# Fitting a helical minibinder to an N-acetyltransferase

The starting design is an 87-residue minibinder that rests its first two helices, and the loop between them, against strands and loops of an Actinomycetes N-acetyltransferase.

Target: MTDDNRTNDPAANGDRDRDENETPVRDDNRAIPGDREIEVRDELENNRFALVVDEEYAGFAYYEKFTGMRDFTHTEIEGAFEGQGLSKILIKEALDQAIIAGDEIVATCPAVRRFIRKNPEYRDRVRVNE

Starting design: NLSFEEIARRVIEKFEREARVMKEHISLFYSEDQLLELVIFMIRNLRKTPEFRAIAGSPEVMERFREILSRYFPGEMTERMMEVLSQ

A model of the two together, with the target as the first chain:
Amino acid sequence: MTDDNRTNDPAANGDRDRDENETPVRDDNRAIPGDREIEVRDELENNRFALVVDEEYAGFAYYEKFTGMRDFTHTEIEGAFEGQGLSKILIKEALDQAIIAGDEIVATCPAVRRFIRKNPEYRDRVRVNE
Amino acid sequence: NLSFEEIARRVIEKFEREARVMKEHISLFYSEDQLLELVIFMIRNLRKTPEFRAIAGSPEVMERFREILSRYFPGEMTERMMEVLSQ
Repeated sequence: MTDDNRTNDPAANGDRDRDENETPVRDDNRAIPGDREIEVRDELENNRFALVVDEEYAGFAYYEKFTGMRDFTHTEIEGAFEGQGLSKILIKEALDQAIIAGDEIVATCPAVRRFIRKNPEYRDRVRVNE
Repeated sequence: NLSFEEIARRVIEKFEREARVMKEHISLFYSEDQLLELVIFMIRNLRKTPEFRAIAGSPEVMERFREILSRYFPGEMTERMMEVLSQ
């Protein structure tokens, strides 16, 4: 009989690889994960640097601003963006932008402390290291 | 153009907020010696601002700074901080 159960229908499983496998971009494979647009914005009104990936918020580096310095207090990466090395990008750019703005760095955030330990070129701009 | 009184009010209010955050938040992560270093650094930067320079000659303003610091920090730290602020 032709009335069998199609529960293994590839379309029902949400597997779309059939279409993507047939995308004949053999010579033009430009849609790779490393081509995403990444930006770090200083959102002063929210006391944070925002990591933006393809126009989507992917994480934040929060700070408290004091006269002459910023204390980086908390860093987070959104769950969908974890495990991609984005935390280092966010922290590096946040430190660089804060320094360009004329602020010294204070780091109560463990992730930022760890980054500075691994990147000692920042120590000249850090108050009270370690 | 802001008046002396308005400049003093803005500087003092900002200083009080920053001193409060130093005591209530930053102190949880650093020793007292490190906290003193951070507050002194903040004070040295405050002293460089045109706004502070405009009001620093007023004994009443300086006494207001002492009142704020003594609210948040021990007497010996307050005296060290005031020594720097008054340079």

The binder's helix 1 covers target F66 and T67, its loop reaches target V106 through T108, and its helix 2 crosses target M69, R127 and V128. All structures here are computed, and every binding verdict is a prediction from a modeled interface, not a measurement.

## Helix 5 and the loop region

Q: In round 1, is the V84A variant a stronger or weaker binder than the starting design?

A: Neither; the two are predicted to bind about equally. Neither side chain makes steady target contact from this spot in helix 5. The starting design remains the running best.

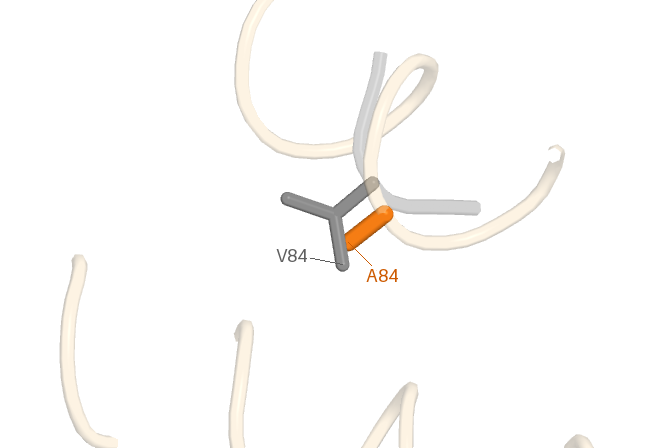
V84A is shown with the old side chain gray and the new one orange; target residues, blue in close-ups, are too distant to appear. Only one of the repeated predictions is pictured each time, with dashes for its possible hydrogen bonds; the text counts only contacts that most of the models share.

Q: If the running best acquires I26R+Y30A in round 2, which way does binding move?

A: Sharply downward, by prediction. Binder I26 lies against target F66 and D71, while Y30 touches target V106, T108 and V128 and hydrogen-bonds to the A107 backbone. The variant cannot be placed reliably, and either substitution could be responsible.

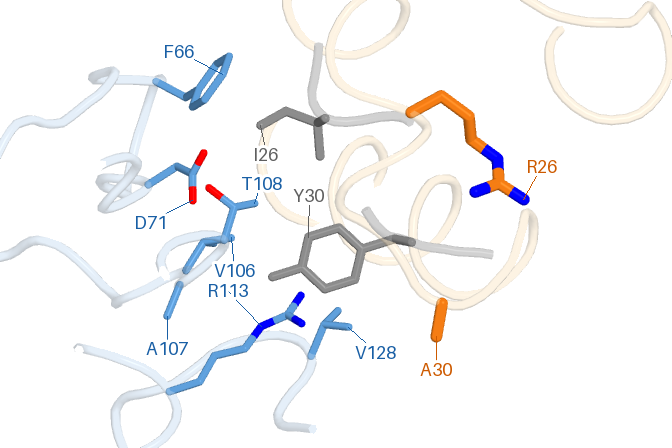
I26R+Y30A is overlaid on the earlier pose, near target F66, D71, V106, T108 and V128.

## Helix 2 and its helix 1 neighbors

Q: Does F41Q, in round 3, leave affinity unchanged?

A: No, predicted affinity increases, making this the running best. Glutamine keeps phenylalanine's contacts with target M69, E104 and R127 and adds a hydrogen bond to R127. An amide plausibly suits this partly charged patch better than a nonpolar ring. Binder Y30 also trades its bond to target A107 for one to T108.

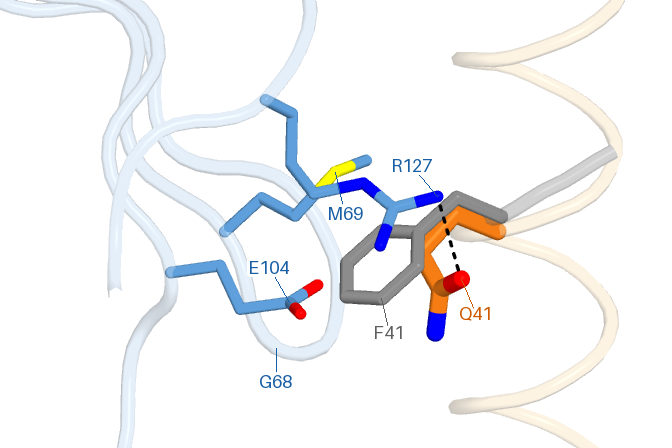
F41Q appears with target G68, M69, E104 and R127.

Q: True or false for round 4: F29G+Q34N would outperform the running best.

A: False; it is expected to underperform. Glycine gives up F29's contact with target T108, while N34 stays against target V128 and adds a hydrogen bond to E130. Glycine may also loosen helix 1, though the two substitutions' effects are not separated.

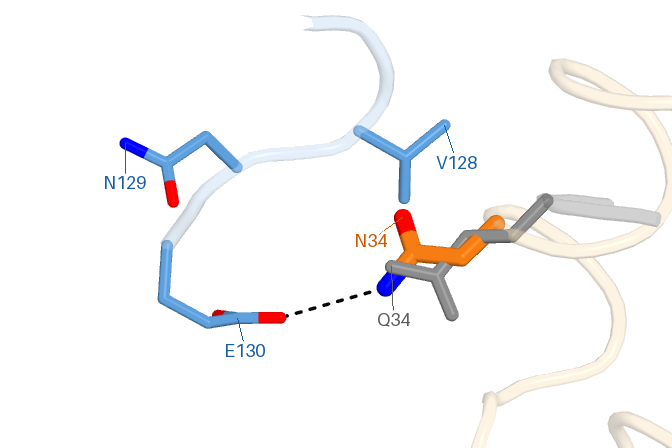
Q34N appears with target V128, N129 and E130.

Q: Is round 5's K14Y+Q34H variant stronger or weaker than the running best?

A: Much weaker, in the prediction. Beforehand, binder K14 grazes target T67 and Q34 rests on target V128. With rings at both positions, no dependable binding arrangement emerges, so contacts cannot tell us why.

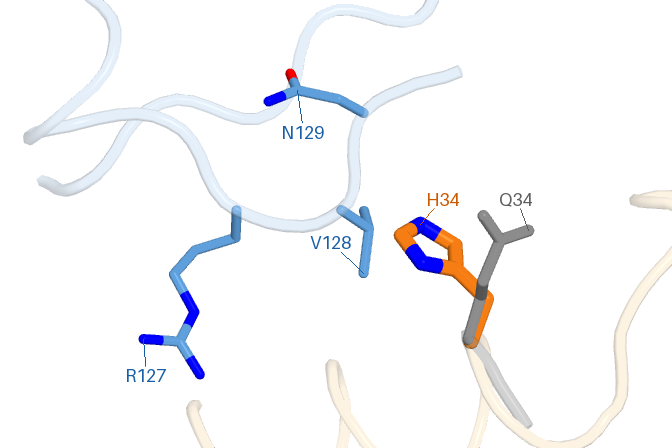
Q34H is overlaid on the earlier pose beside target R127, V128 and N129.

Q: Suppose round 6 adds I26L+M42L. Where does binding go?

A: Upward, according to the model, and both substitutions join F41Q in the running best. Position 26 keeps target F66 but releases D71, while position 42 moves from target F66 to T67 and M69. Binder Y30 and N45 gain hydrogen bonds to the backbones of target T108 and G68, respectively. Together the leucines may seat the helices better, even though binder E37 and Q41 lose their links to target R127.

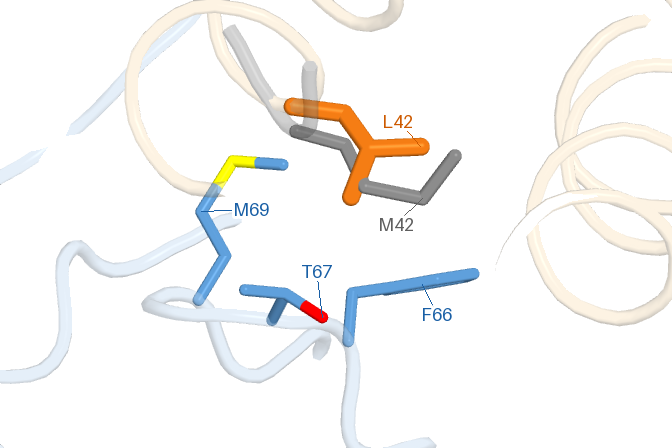
M42L appears with target F66, T67 and M69.

## The loop and both ends of helix 2

Q: Does Y30L+L42T leave affinity intact in round 7?

A: No, computed affinity drops steeply. Binder Y30 now touches target V106 and V128 and hydrogen-bonds to T108 and R113; leucine, lacking the ring and hydroxyl, keeps only V128. The smaller T42 retains target M69 but loses T67. Both losses may contribute.

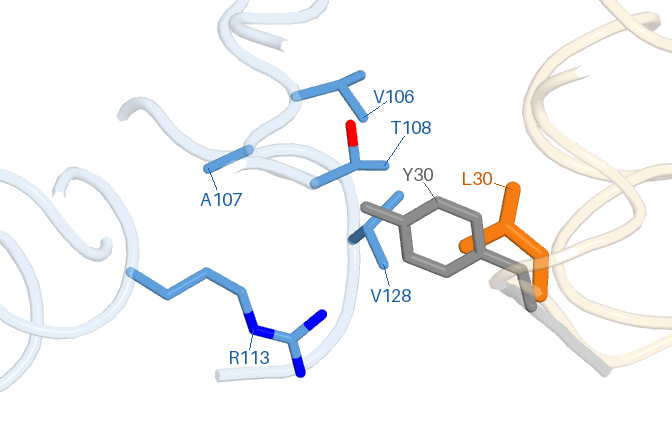
Y30L appears with target V106, A107, T108, R113 and V128.

Q: True or false: round 8's Q34N+L46M would beat the running best.

A: False; predicted binding is weaker. Position 34 still meets target V128, and position 46 still skims target T67. The cost may be indirect, as binder Y30 and N45 lose their hydrogen bonds to target T108 and G68.

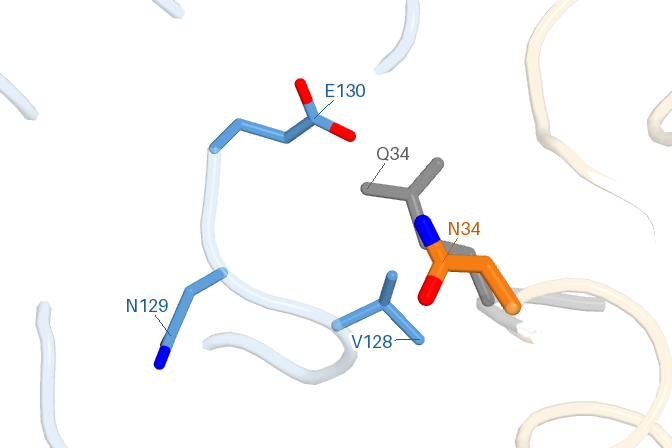
Q34N is drawn beside target V128, N129 and E130.

## Around target T67 and V128

Q: Which describes K14F+L42F in round 9, stronger or weaker than the running best?

A: Far weaker, as modeled. Binder K14 brushes target T67, and L42 fits against target T67 and M69. Two phenylalanines might crowd this area, but the variant's placement is too uncertain to confirm that.

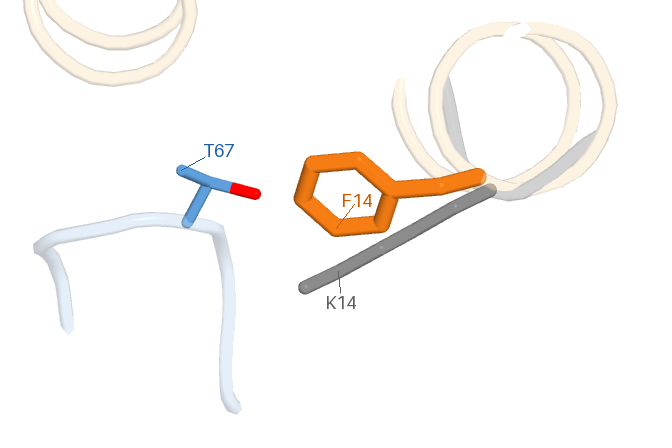
K14F is overlaid on the earlier pose near target T67.

Q: If round 10 introduces E18Q, which way does binding move?

A: A long way down, the model predicts. Binder E18 lies against target F66 and T67 and hydrogen-bonds to both the backbone and side chain of T67. Glutamine is nearly the same size yet yields no credible complex, suggesting that the charged carboxylate matters.

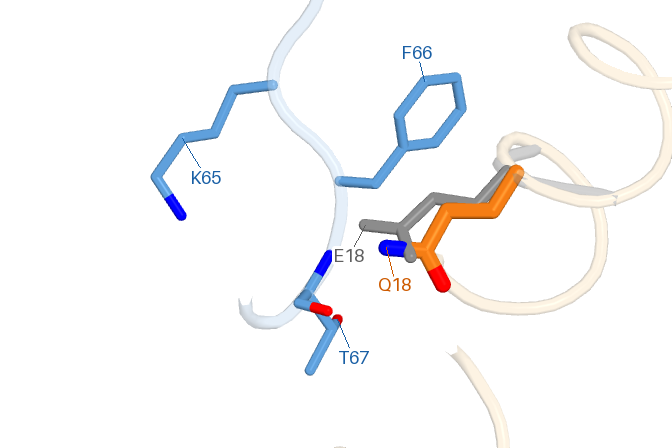
E18Q is overlaid on the earlier pose beside target K65, F66 and T67.

Q: Does Q34M preserve affinity in round 11?

A: No, predicted affinity falls. Glutamine rests on target V128, whereas methionine only grazes target N129, and binder Y30 loses its bonds to target T108. A greasier side chain does not necessarily pack better.

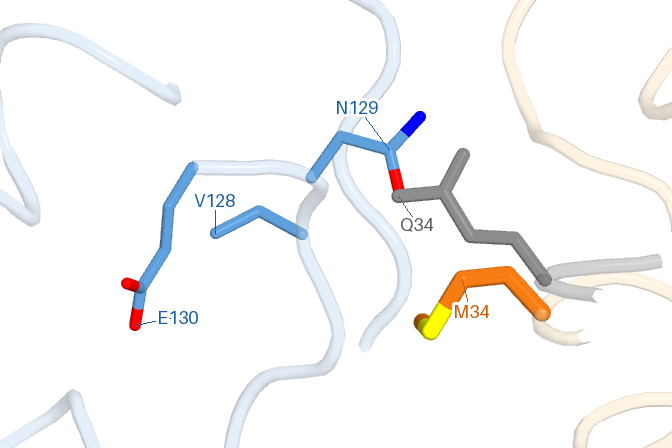
Q34M appears with target V128, N129 and E130.

Q: True or false for round 12: E37Q+L42M would outperform the running best.

A: False; it is predicted to fall short. Position 37 slackens against target V128, as does position 42 against target T67 and M69. Looser packing, along with lost hydrogen bonds to target T108 and G68, may account for it.

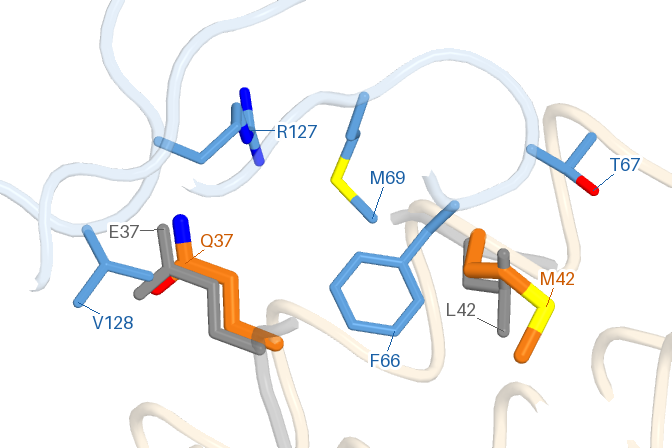
E37Q+L42M appears with target F66, T67, M69, R127 and V128.

Q: Is round 13's K14A variant stronger or weaker than the running best?

A: Weaker, by prediction. Alanine gives up lysine's glancing contact with target T67, and binder Y30 loses its hydrogen bonds to target T108. How the two changes connect is unclear.

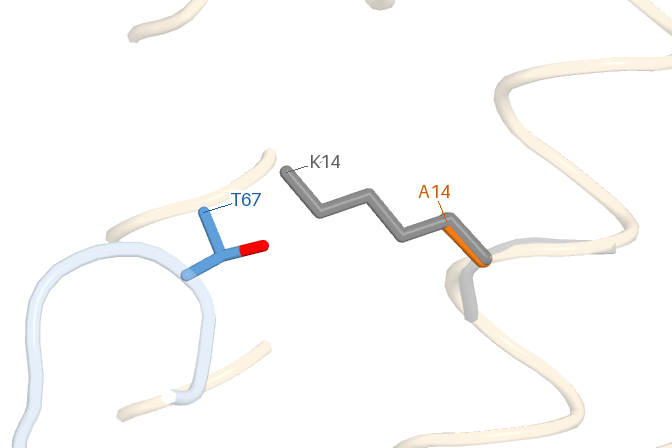
K14A appears with target T67.

Q: Should the running best acquire E18M in round 14, where would binding go?

A: Steeply downward, in the model. Methionine cannot reproduce glutamate's hydrogen bonds to target T67, and the variant finds no reliable placement. As with E18Q, the missing carboxylate is the likely cause.

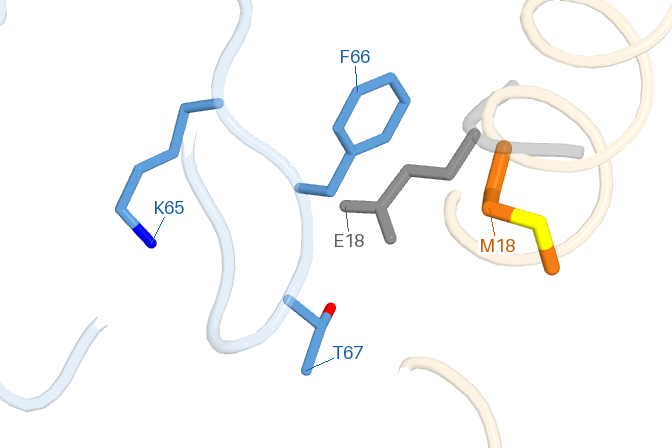
E18M is overlaid on the earlier pose beside target K65, F66 and T67.

## Helix 4 and the surface around target V106

Q: Does the binder substitution F65L leave affinity intact in round 15?

A: No, expected affinity drops. This helix 4 position has no steady target contact before or after, yet binder Y30 loses its bonds to target T108. Altered packing within the binder is one possible explanation.

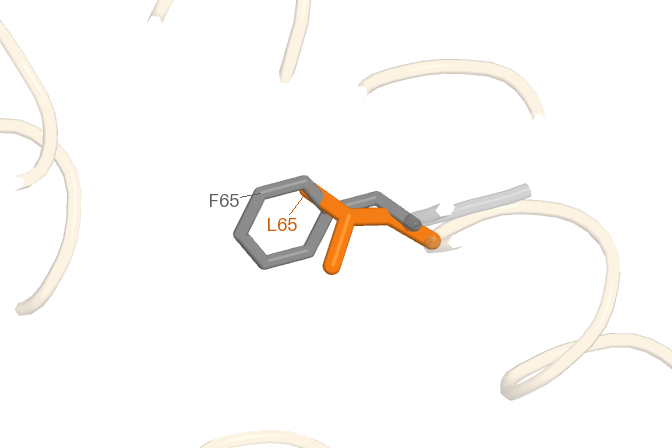
F65L is shown with no target residue near enough to draw.

Q: True or false: L38W, in round 16, would surpass the running best.

A: False; it is predicted to bind far more weakly. Leucine touches target V128, while tryptophan reaches target M69, V106 and R127. Its bulk seems to displace its neighbors: binder Y30 loses target V106, and binder Q34 and E37 lose target V128.

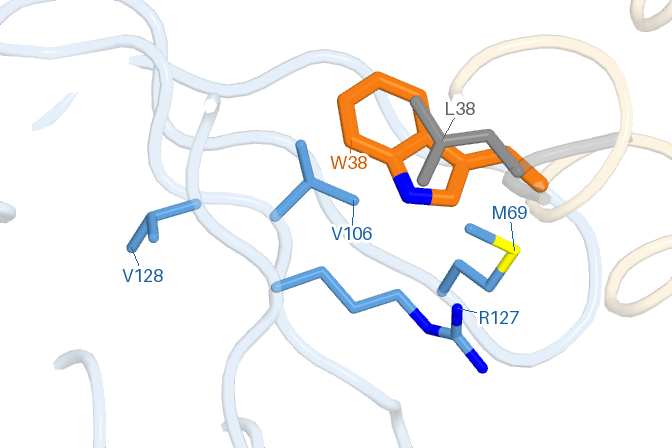
L38W appears with target M69, V106, R127 and V128.

Q: Does Y30K make a stronger or weaker binder than the running best in round 17?

A: A far weaker one, by prediction, with no trustworthy bound arrangement. Lysine probably cannot replace tyrosine's packing against target V106 and V128 or its bonds to T108 and R113, and R113 may repel its positive charge.

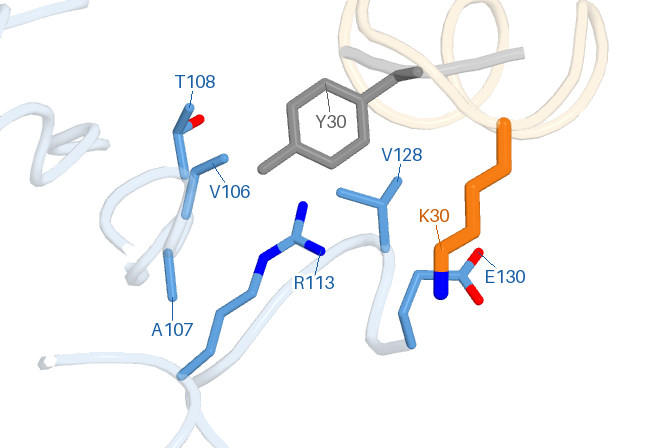
Y30K is overlaid on the earlier pose near target V106, T108, R113 and V128.

## The whole interface

The overall best comes from round 6 and carries I26L+F41Q+M42L. Its interface is modeled with confidence, and it is predicted to bind far better than the starting design.

Final design: NLSFEEIARRVIEKFEREARVMKEHLSLFYSEDQLLELVIQLIRNLRKTPEFRAIAGSPEVMERFREILSRYFPGEMTERMMEVLSQ

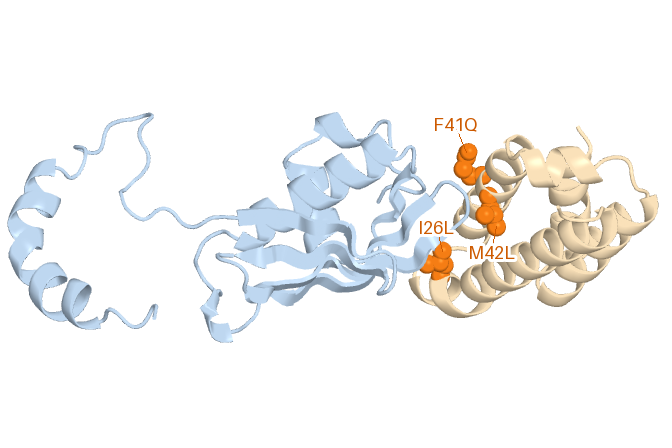
The final complex shows the target in pale blue, the binder in pale orange, and side chains that differ from the start as orange spheres.

The predictions favor two anchors on the binder: glutamate at 18, hydrogen-bonding to target T67, and tyrosine at 30, covering target V106 and V128 while bonding to T108 and R113. Around them, they favor nonpolar side chains at 21, 22 and 26 over target F66, with leucines at 26 and 42 supported as a pair. Glutamine is preferred at 34, against target V128, and at 41, where it bonds to target E104 in the final model. Binder N45, never varied, holds the backbone of target T67 and G68.

The predictions disfavor replacing either anchor, putting tryptophan at binder position 38 or trimming K14 to alanine. They also suggest watching the bonds between binder Y30 and target T108, which disappear in several variants with weaker modeled binding, even when the substitution lies away from the interface.